The starting design is a 94-residue minibinder that lays two helices against an OmpR/PhoB-type domain-containing protein from Alicyclobacillaceae.

Target sequence: MGHDKESHISLGDDCYIDLDGAVLIKDGEVRYLTPIAFHLFRFLAEHIGEVVSSDDLFRRGWGKETMAQRDELYVFIRQIRIQLEDDPNDPMCLKTLRRRGYVLLARKKHGSGCTV

Starting binder: GLEEELKGLLAEHQRLIDESEYGKYKHAMIIHNITIQMQQLLKYFDPNDPKVKKAFKKLERAKKKVLRKKKKYRRKMSKKLRKVERKIAKVEAQ

The predicted pose of the binder on its target:
Amino acid sequence: MGHDKESHISLGDDCYIDLDGAVLIKDGEVRYLTPIAFHLFRFLAEHIGEVVSSDDLFRRGWGKETMAQRDELYVFIRQIRIQLEDDPNDPMCLKTLRRRGYVLLARKKHGSGCTV
Amino acid sequence: GLEEELKGLLAEHQRLIDESEYGKYKHAMIIHNITIQMQQLLKYFDPNDPKVKKAFKKLERAKKKVLRKKKKYRRKMSKKLRKVERKIAKVEAQ
């Protein structure tokens, strides 16, 4: 019943990673990611608010001496956005910063955190 | 005003970044799917069978075609992005 607070990584409003289950919980719903997509997503979440270069993210997923193509990163970024974003075509959480890489930002719903 | 113009340009810049990345994803998905088909062909069938070799070469040609389309797309989107970036630089210099 009780969740260890260290077993979750908060991603903002109604959104967190359950590390024990290796799943995303969004708006009370369990969302599944492939193992590589979840690995990359967890790394981004551990660095929430920080820019992670595309090179570092690729190395995290496939290692330094992989034969994998760099373009595979786009597939996994899209997989994460499909599960995470309200609109994967207008991402508000997992943002691309041109020539810098990616940043994962805490999710904000309209009126979030406001106690009027 | 220059502040309002800059906000509009920054919004267009982000929209183009997202559009460019979605296009790269679409090409990557097609290439990924072809690569899986090639791997399955060699996994489940005799690679020395002439029918298998013919099917594999057909997939190789399809993959090369998508790679060329991806390069053209990347050049097109880079050009659009640089154009907006130049407009931003002009506004910021004022």

Helix 1 of the binder supplies most of the contacts, resting on a target helix that includes Tyr74, Val75 and Arg78 and reaching Thr96 on a strand. Helix 2 adds salt bridges to the target's Asp71, Arg98 and Arg99. Structures and binding outcomes alike are a computer model's predictions, not measurements.

## Variant 1: Y25Q

Binder Tyr25, in helix 1, lies against target Tyr74, Val75 and Arg78. Predicted affinity with Y25Q is severely compromised, and the start remains the running best. The model cannot place this variant reliably, which suggests that glutamine is a poor replacement for the broad aromatic surface.

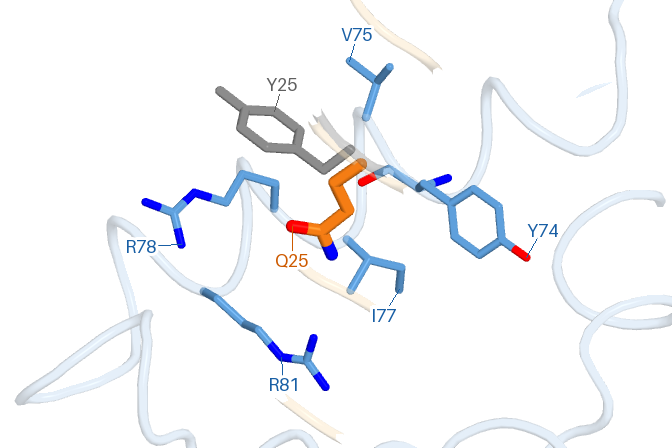
Y25Q, with the old side chain in gray, the new in orange, and target Tyr74, Val75, Ile77, Arg78 and Arg81 in blue. Each close-up shows one of several predicted models, with close polar atoms joined by dashes; the text counts only contacts that most of the models share.

## Variant 2: K70A

Binder Lys70, in helix 2, forms a salt bridge with target Asp71. With K70A, modelled binding rises, and the substitution is kept. Alanine only grazes Asp71, while binder Ala28 gains contact with target Tyr74, and binder Ile31 with target Gln69 and Asp71. Binder Asp18 and Glu21 lose some packing. The smaller side chain may let helix 1 settle more favorably.

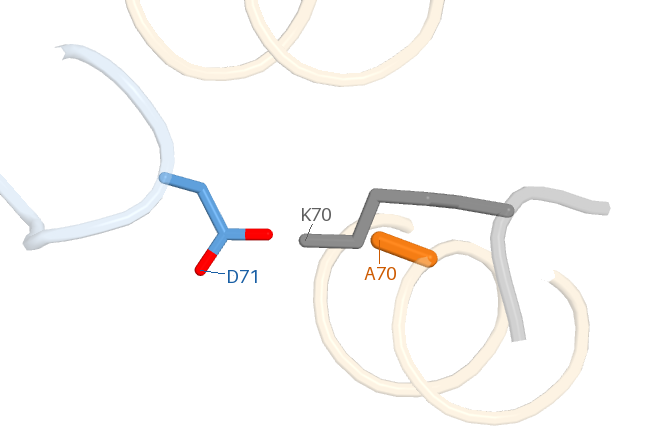
K70A beside target Asp71.

## Variant 3: Q14D

Binder Gln14, in helix 1, has no lasting contact with the target. Q14D is predicted to favor binding and joins the running best. Aspartate has no steady partner either, so the contacts do not explain the gain.

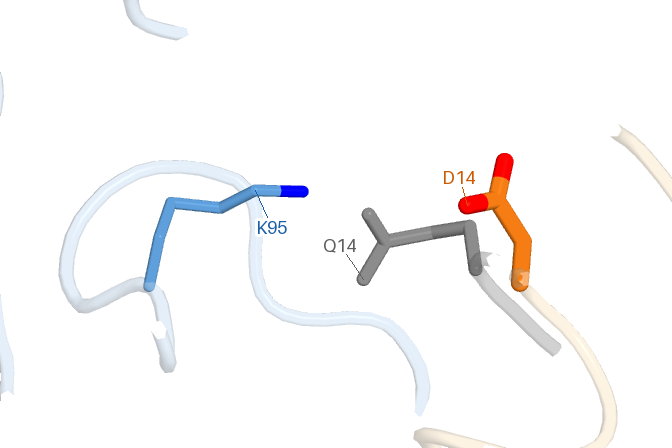
Q14D with target Lys95.

## Variant 4: K24N

Binder Lys24, in helix 1, rests on target Tyr74. Computed affinity with K24N is improved, and the substitution is carried forward. Asparagine keeps the same contact; a shorter, neutral side chain may sit more comfortably on this arginine-rich face of the target.

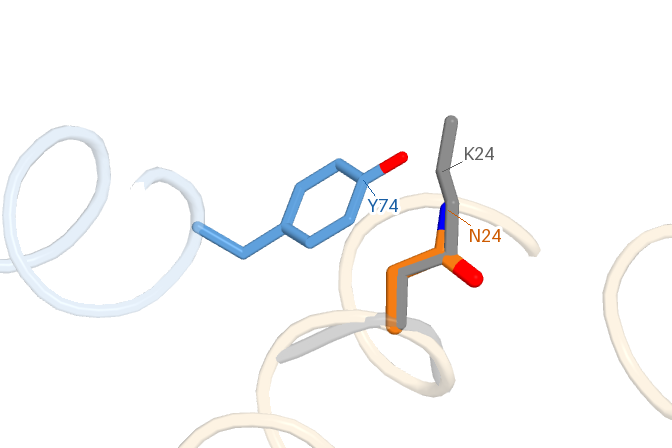
K24N beside target Tyr74.

## Variant 5: M38V

Binder Met38, in helix 1, meets Met67 in a target loop. With M38V, modelled binding drops, so methionine stays. Valine loses the contact, and binder Thr35 parts from target Met67 and Ala68. The short, branched side chain probably lacks the reach this patch needs.

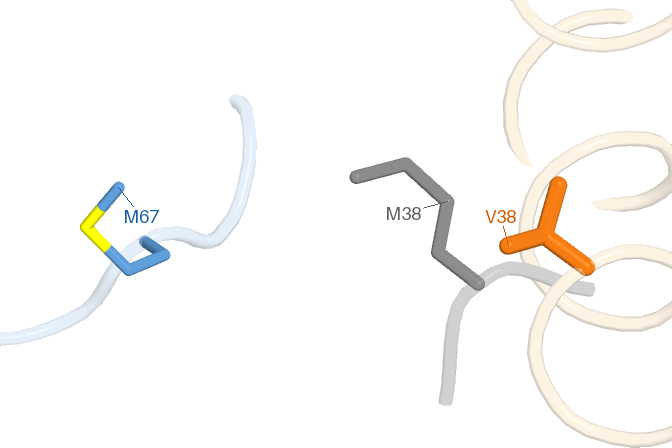
M38V with target Met67.

## Variant 6: I17R

In the running best, Ile17 of helix 1 just brushes target Thr96. I17R is predicted to be unfavorable and is set aside. Arginine finds no steady partner, and the losses elsewhere include the salt bridge from binder Glu85 to target Arg99. A long, positive side chain may be unwelcome near the target's arginine-bearing loop.

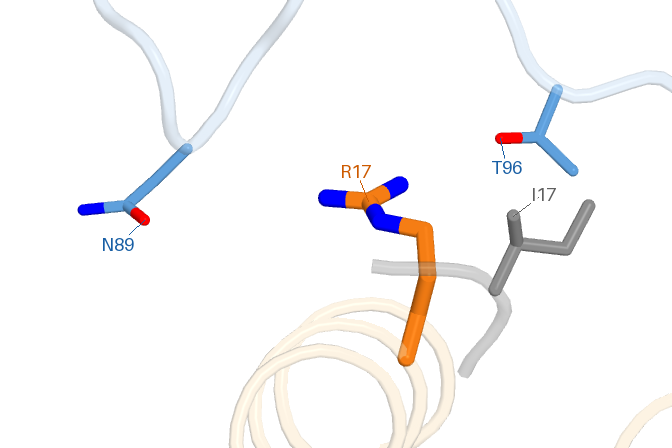
I17R with target Asn89 and Thr96.

## Variant 7: L42Q

Binder Leu42, in helix 1, touches target Met67. Predicted affinity with L42Q is greatly reduced, and leucine is retained. Glutamine still reaches Met67, but binder Ile31, His32 and Thr35 each lose a contact. A polar amide here may unsettle hydrophobic packing along the helix.

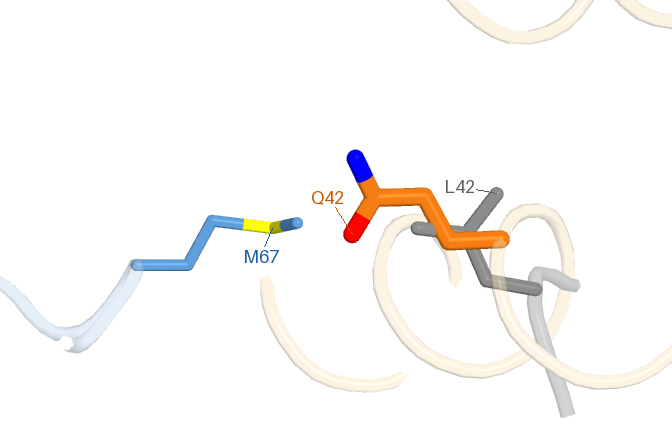
L42Q beside target Met67.

## Variant 8: E21T

Binder Glu21, in helix 1, makes a salt bridge with target Arg81 and a hydrogen bond to target Thr96. With E21T, modelled binding falls sharply, and the running best stands. Threonine holds neither partner, probably because both depend on a carboxylate.

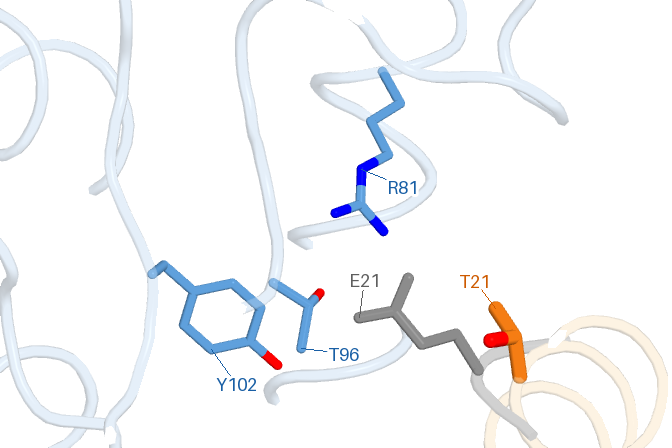
E21T with target Arg81, Thr96 and Tyr102.

## Variant 9: I31L and E85W

Binder Ile31, in helix 1, nestles against target Gln69, Asp71 and Glu72, while binder Glu85, in helix 2, pairs with target Arg98 and Arg99. Together, I31L and E85W are predicted to be strongly unfavorable, and neither is kept. Leucine retains only Asp71, and tryptophan makes no stable contact. Lost charge pairing, a poorer fit or both could be responsible.

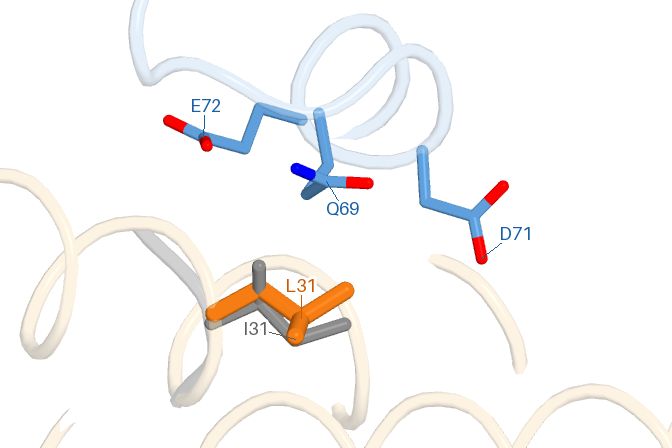
I31L with target Gln69, Asp71 and Glu72.

## Variant 10: T35N

Binder Thr35, in helix 1, touches target Met67, Ala68 and Glu72, hydrogen bonding to the last. Computed affinity with T35N is compromised, so threonine stays. Asparagine bonds to target Gln69 and Glu72 but gives up the packing, and binder Ile31 also loses contacts. The added hydrogen bond apparently does not repay the loss of close fit.

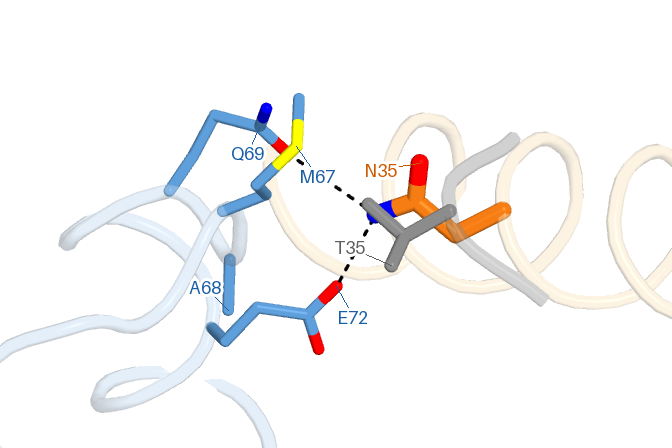
T35N with target Met67, Ala68, Gln69 and Glu72.

## Variant 11: Y25Q

Y25Q returns on the current running best, where binder Tyr25 lies against target Val75 and Arg78. Modelled binding drops steeply, and tyrosine is retained. Again no reliable bound arrangement emerges, so the ring seems to be an anchor in both backgrounds.

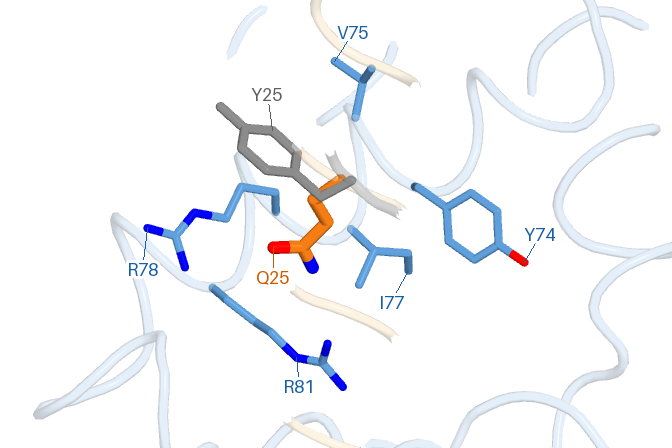
Y25Q with target Tyr74, Val75, Ile77, Arg78 and Arg81.

## Variant 12: D18N and R82N

Binder Asp18, in helix 1, sits near the like charge of target Asp90, and binder Arg82, in helix 2, skims target Arg98 and Arg99. The combination of D18N and R82N is predicted to favor binding, and both are carried forward. Asn18 hydrogen bonds to target Asp90 and the backbone of Asn89. Asn82 bonds to both target arginines, and binder Ser78 gains a bond to Arg98. Each substitution plausibly trades repulsion for hydrogen bonding, though this variant cannot apportion the gain.

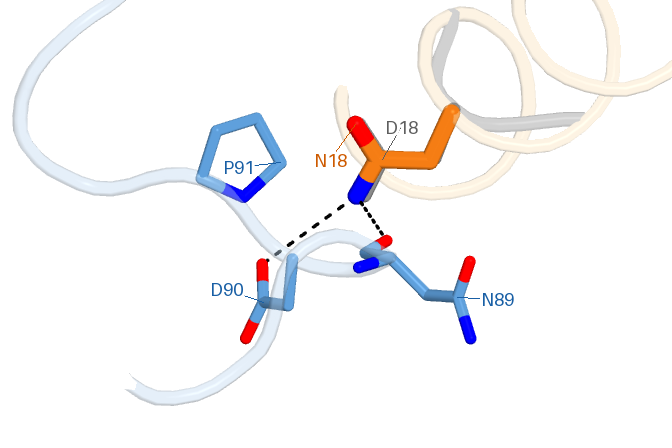
D18N with target Asn89, Asp90 and Pro91.

## Variant 13: Y22F and S78R

Binder Tyr22, in helix 1, leans on target Arg78, and binder Ser78, in helix 2, hydrogen bonds to target Arg98. Predicted affinity with Y22F and S78R is severely compromised, and both are dropped. Phenylalanine preserves the packing, whereas the new arginine scarcely meets Arg98, which also loses contact with binder Ile17. Repulsion between arginines is a likely cause, but the missing tyrosine hydroxyl may also matter.

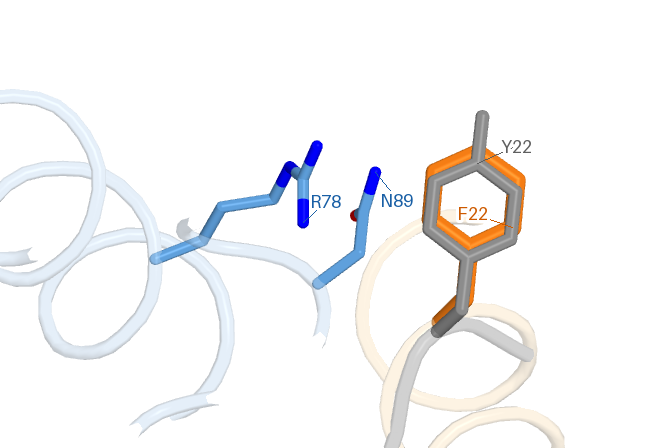
Y22F with target Arg78 and Asn89.

## Variant 14: E21D and K63R

Binder Glu21 holds target Arg81 and Thr96, while binder Lys63, in helix 2, bonds to the backbone of target Met67 and touches Gln69. With E21D and K63R, modelled binding rises, and both enter the running best. Each new residue keeps the charge and partners of the old. Better geometry at either site is possible, but the contacts do not show the source of the gain.

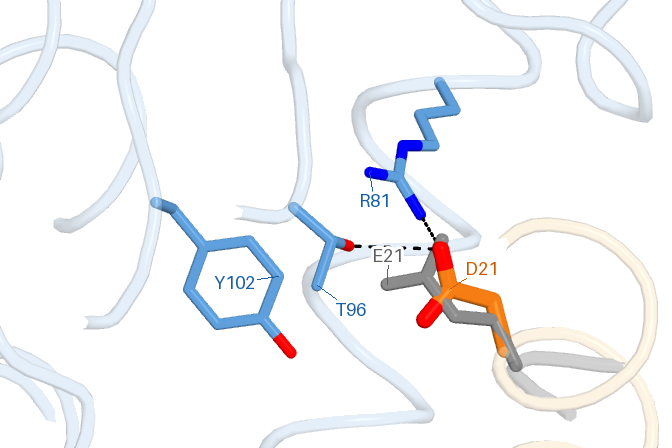
E21D with target Arg81, Thr96 and Tyr102.

## Variant 15: N82R

Binder Asn82 hydrogen bonds to target Arg98 and Arg99. The reversion N82R is predicted to be roughly neutral, and asparagine stays. Arginine loses those bonds and only brushes Arg98. They therefore seem to add little, which points to D18N as the likelier source of the gain in variant 12.

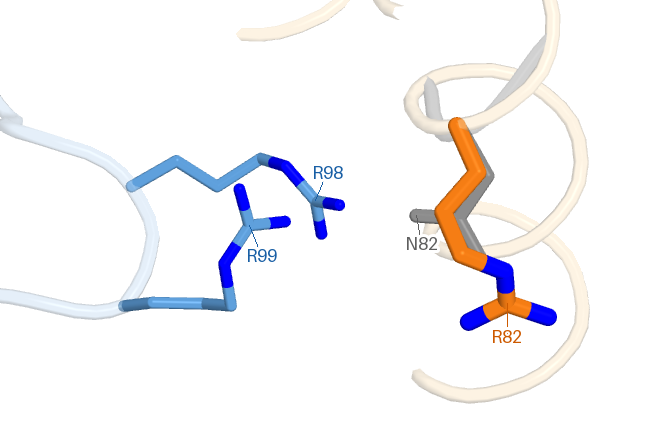
N82R with target Arg98 and Arg99.

## Variant 16: L81I and N82R

Binder Leu81, in helix 2, rests against target Arg98, next to the hydrogen bonds of binder Asn82. Computed affinity with L81I and N82R is essentially unaltered, and neither is adopted. Isoleucine maintains the packing, while arginine makes only glancing contact with the target loop. Position 81 appears to accept either aliphatic shape.

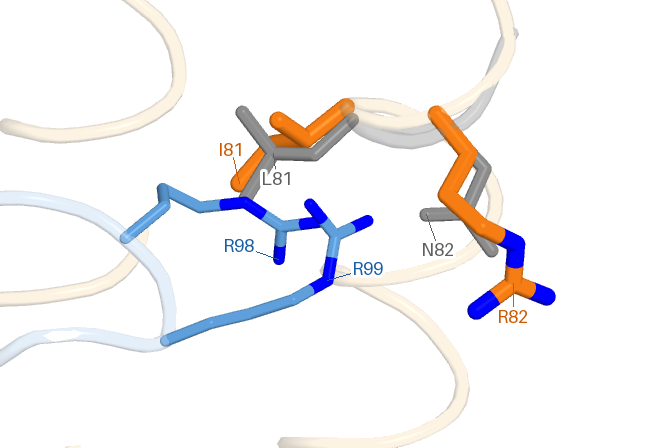
L81I and N82R with target Arg98 and Arg99.

## Variant 17: F56L

Binder Phe56, in helix 2, contacts target Met67. With F56L, modelled binding holds about steady, and the running best is unchanged. Leucine loses that contact, as does binder Gln39, suggesting that this edge of the patch contributes little.

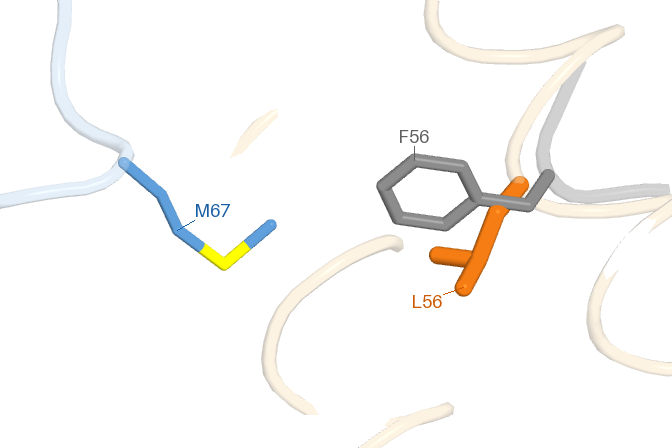
F56L with target Met67.

## The final design and what the target favors

The best design overall is variant 14, carrying Q14D, D18N, E21D, K24N, K63R, K70A and R82N. Its interface is modelled with confidence, and its predicted binding is far better than that of the start.

Final binder: GLEEELKGLLAEHDRLINESDYGNYKHAMIIHNITIQMQQLLKYFDPNDPKVKKAFKKLERARKKVLRKAKKYRRKMSKKLNKVERKIAKVEAQ

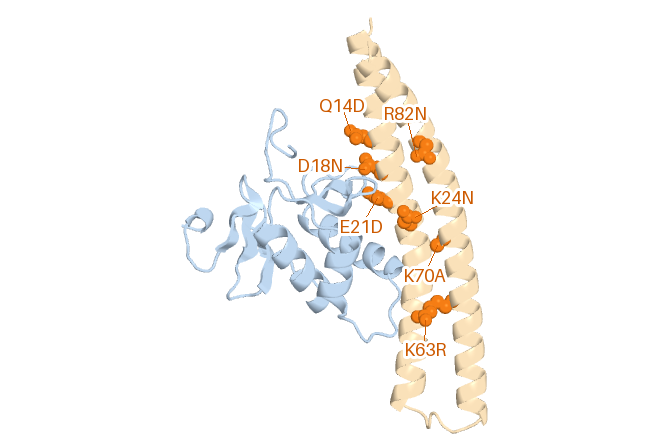
The final complex, with the target in pale blue, the binder in pale orange, and side chains that differ from the start as orange spheres.

The predictions favor a binder anchored through helix 1, with tyrosine at position 25 against target Val75 and Arg78, and a carboxylate at 21 for target Arg81 and Thr96. Near target Met67, they prefer compact threonine at binder position 35 and hydrophobic side chains with reach at 38 and 42. They also favor neutral amides at binder positions 18 and 24, alanine at 70 and, for unclear reasons, aspartate at 14.

Support for binder Tyr22, Ile31, Arg63, Ser78 and Glu85 comes only from paired substitutions, while positions 56, 81 and 82 tolerate the alternatives tried. The predictions argue against removing the binder's ring at 25 or its charge at 21, trading close packing for polar groups at 35 or 42, and placing arginine at 17 or, less certainly, at 78.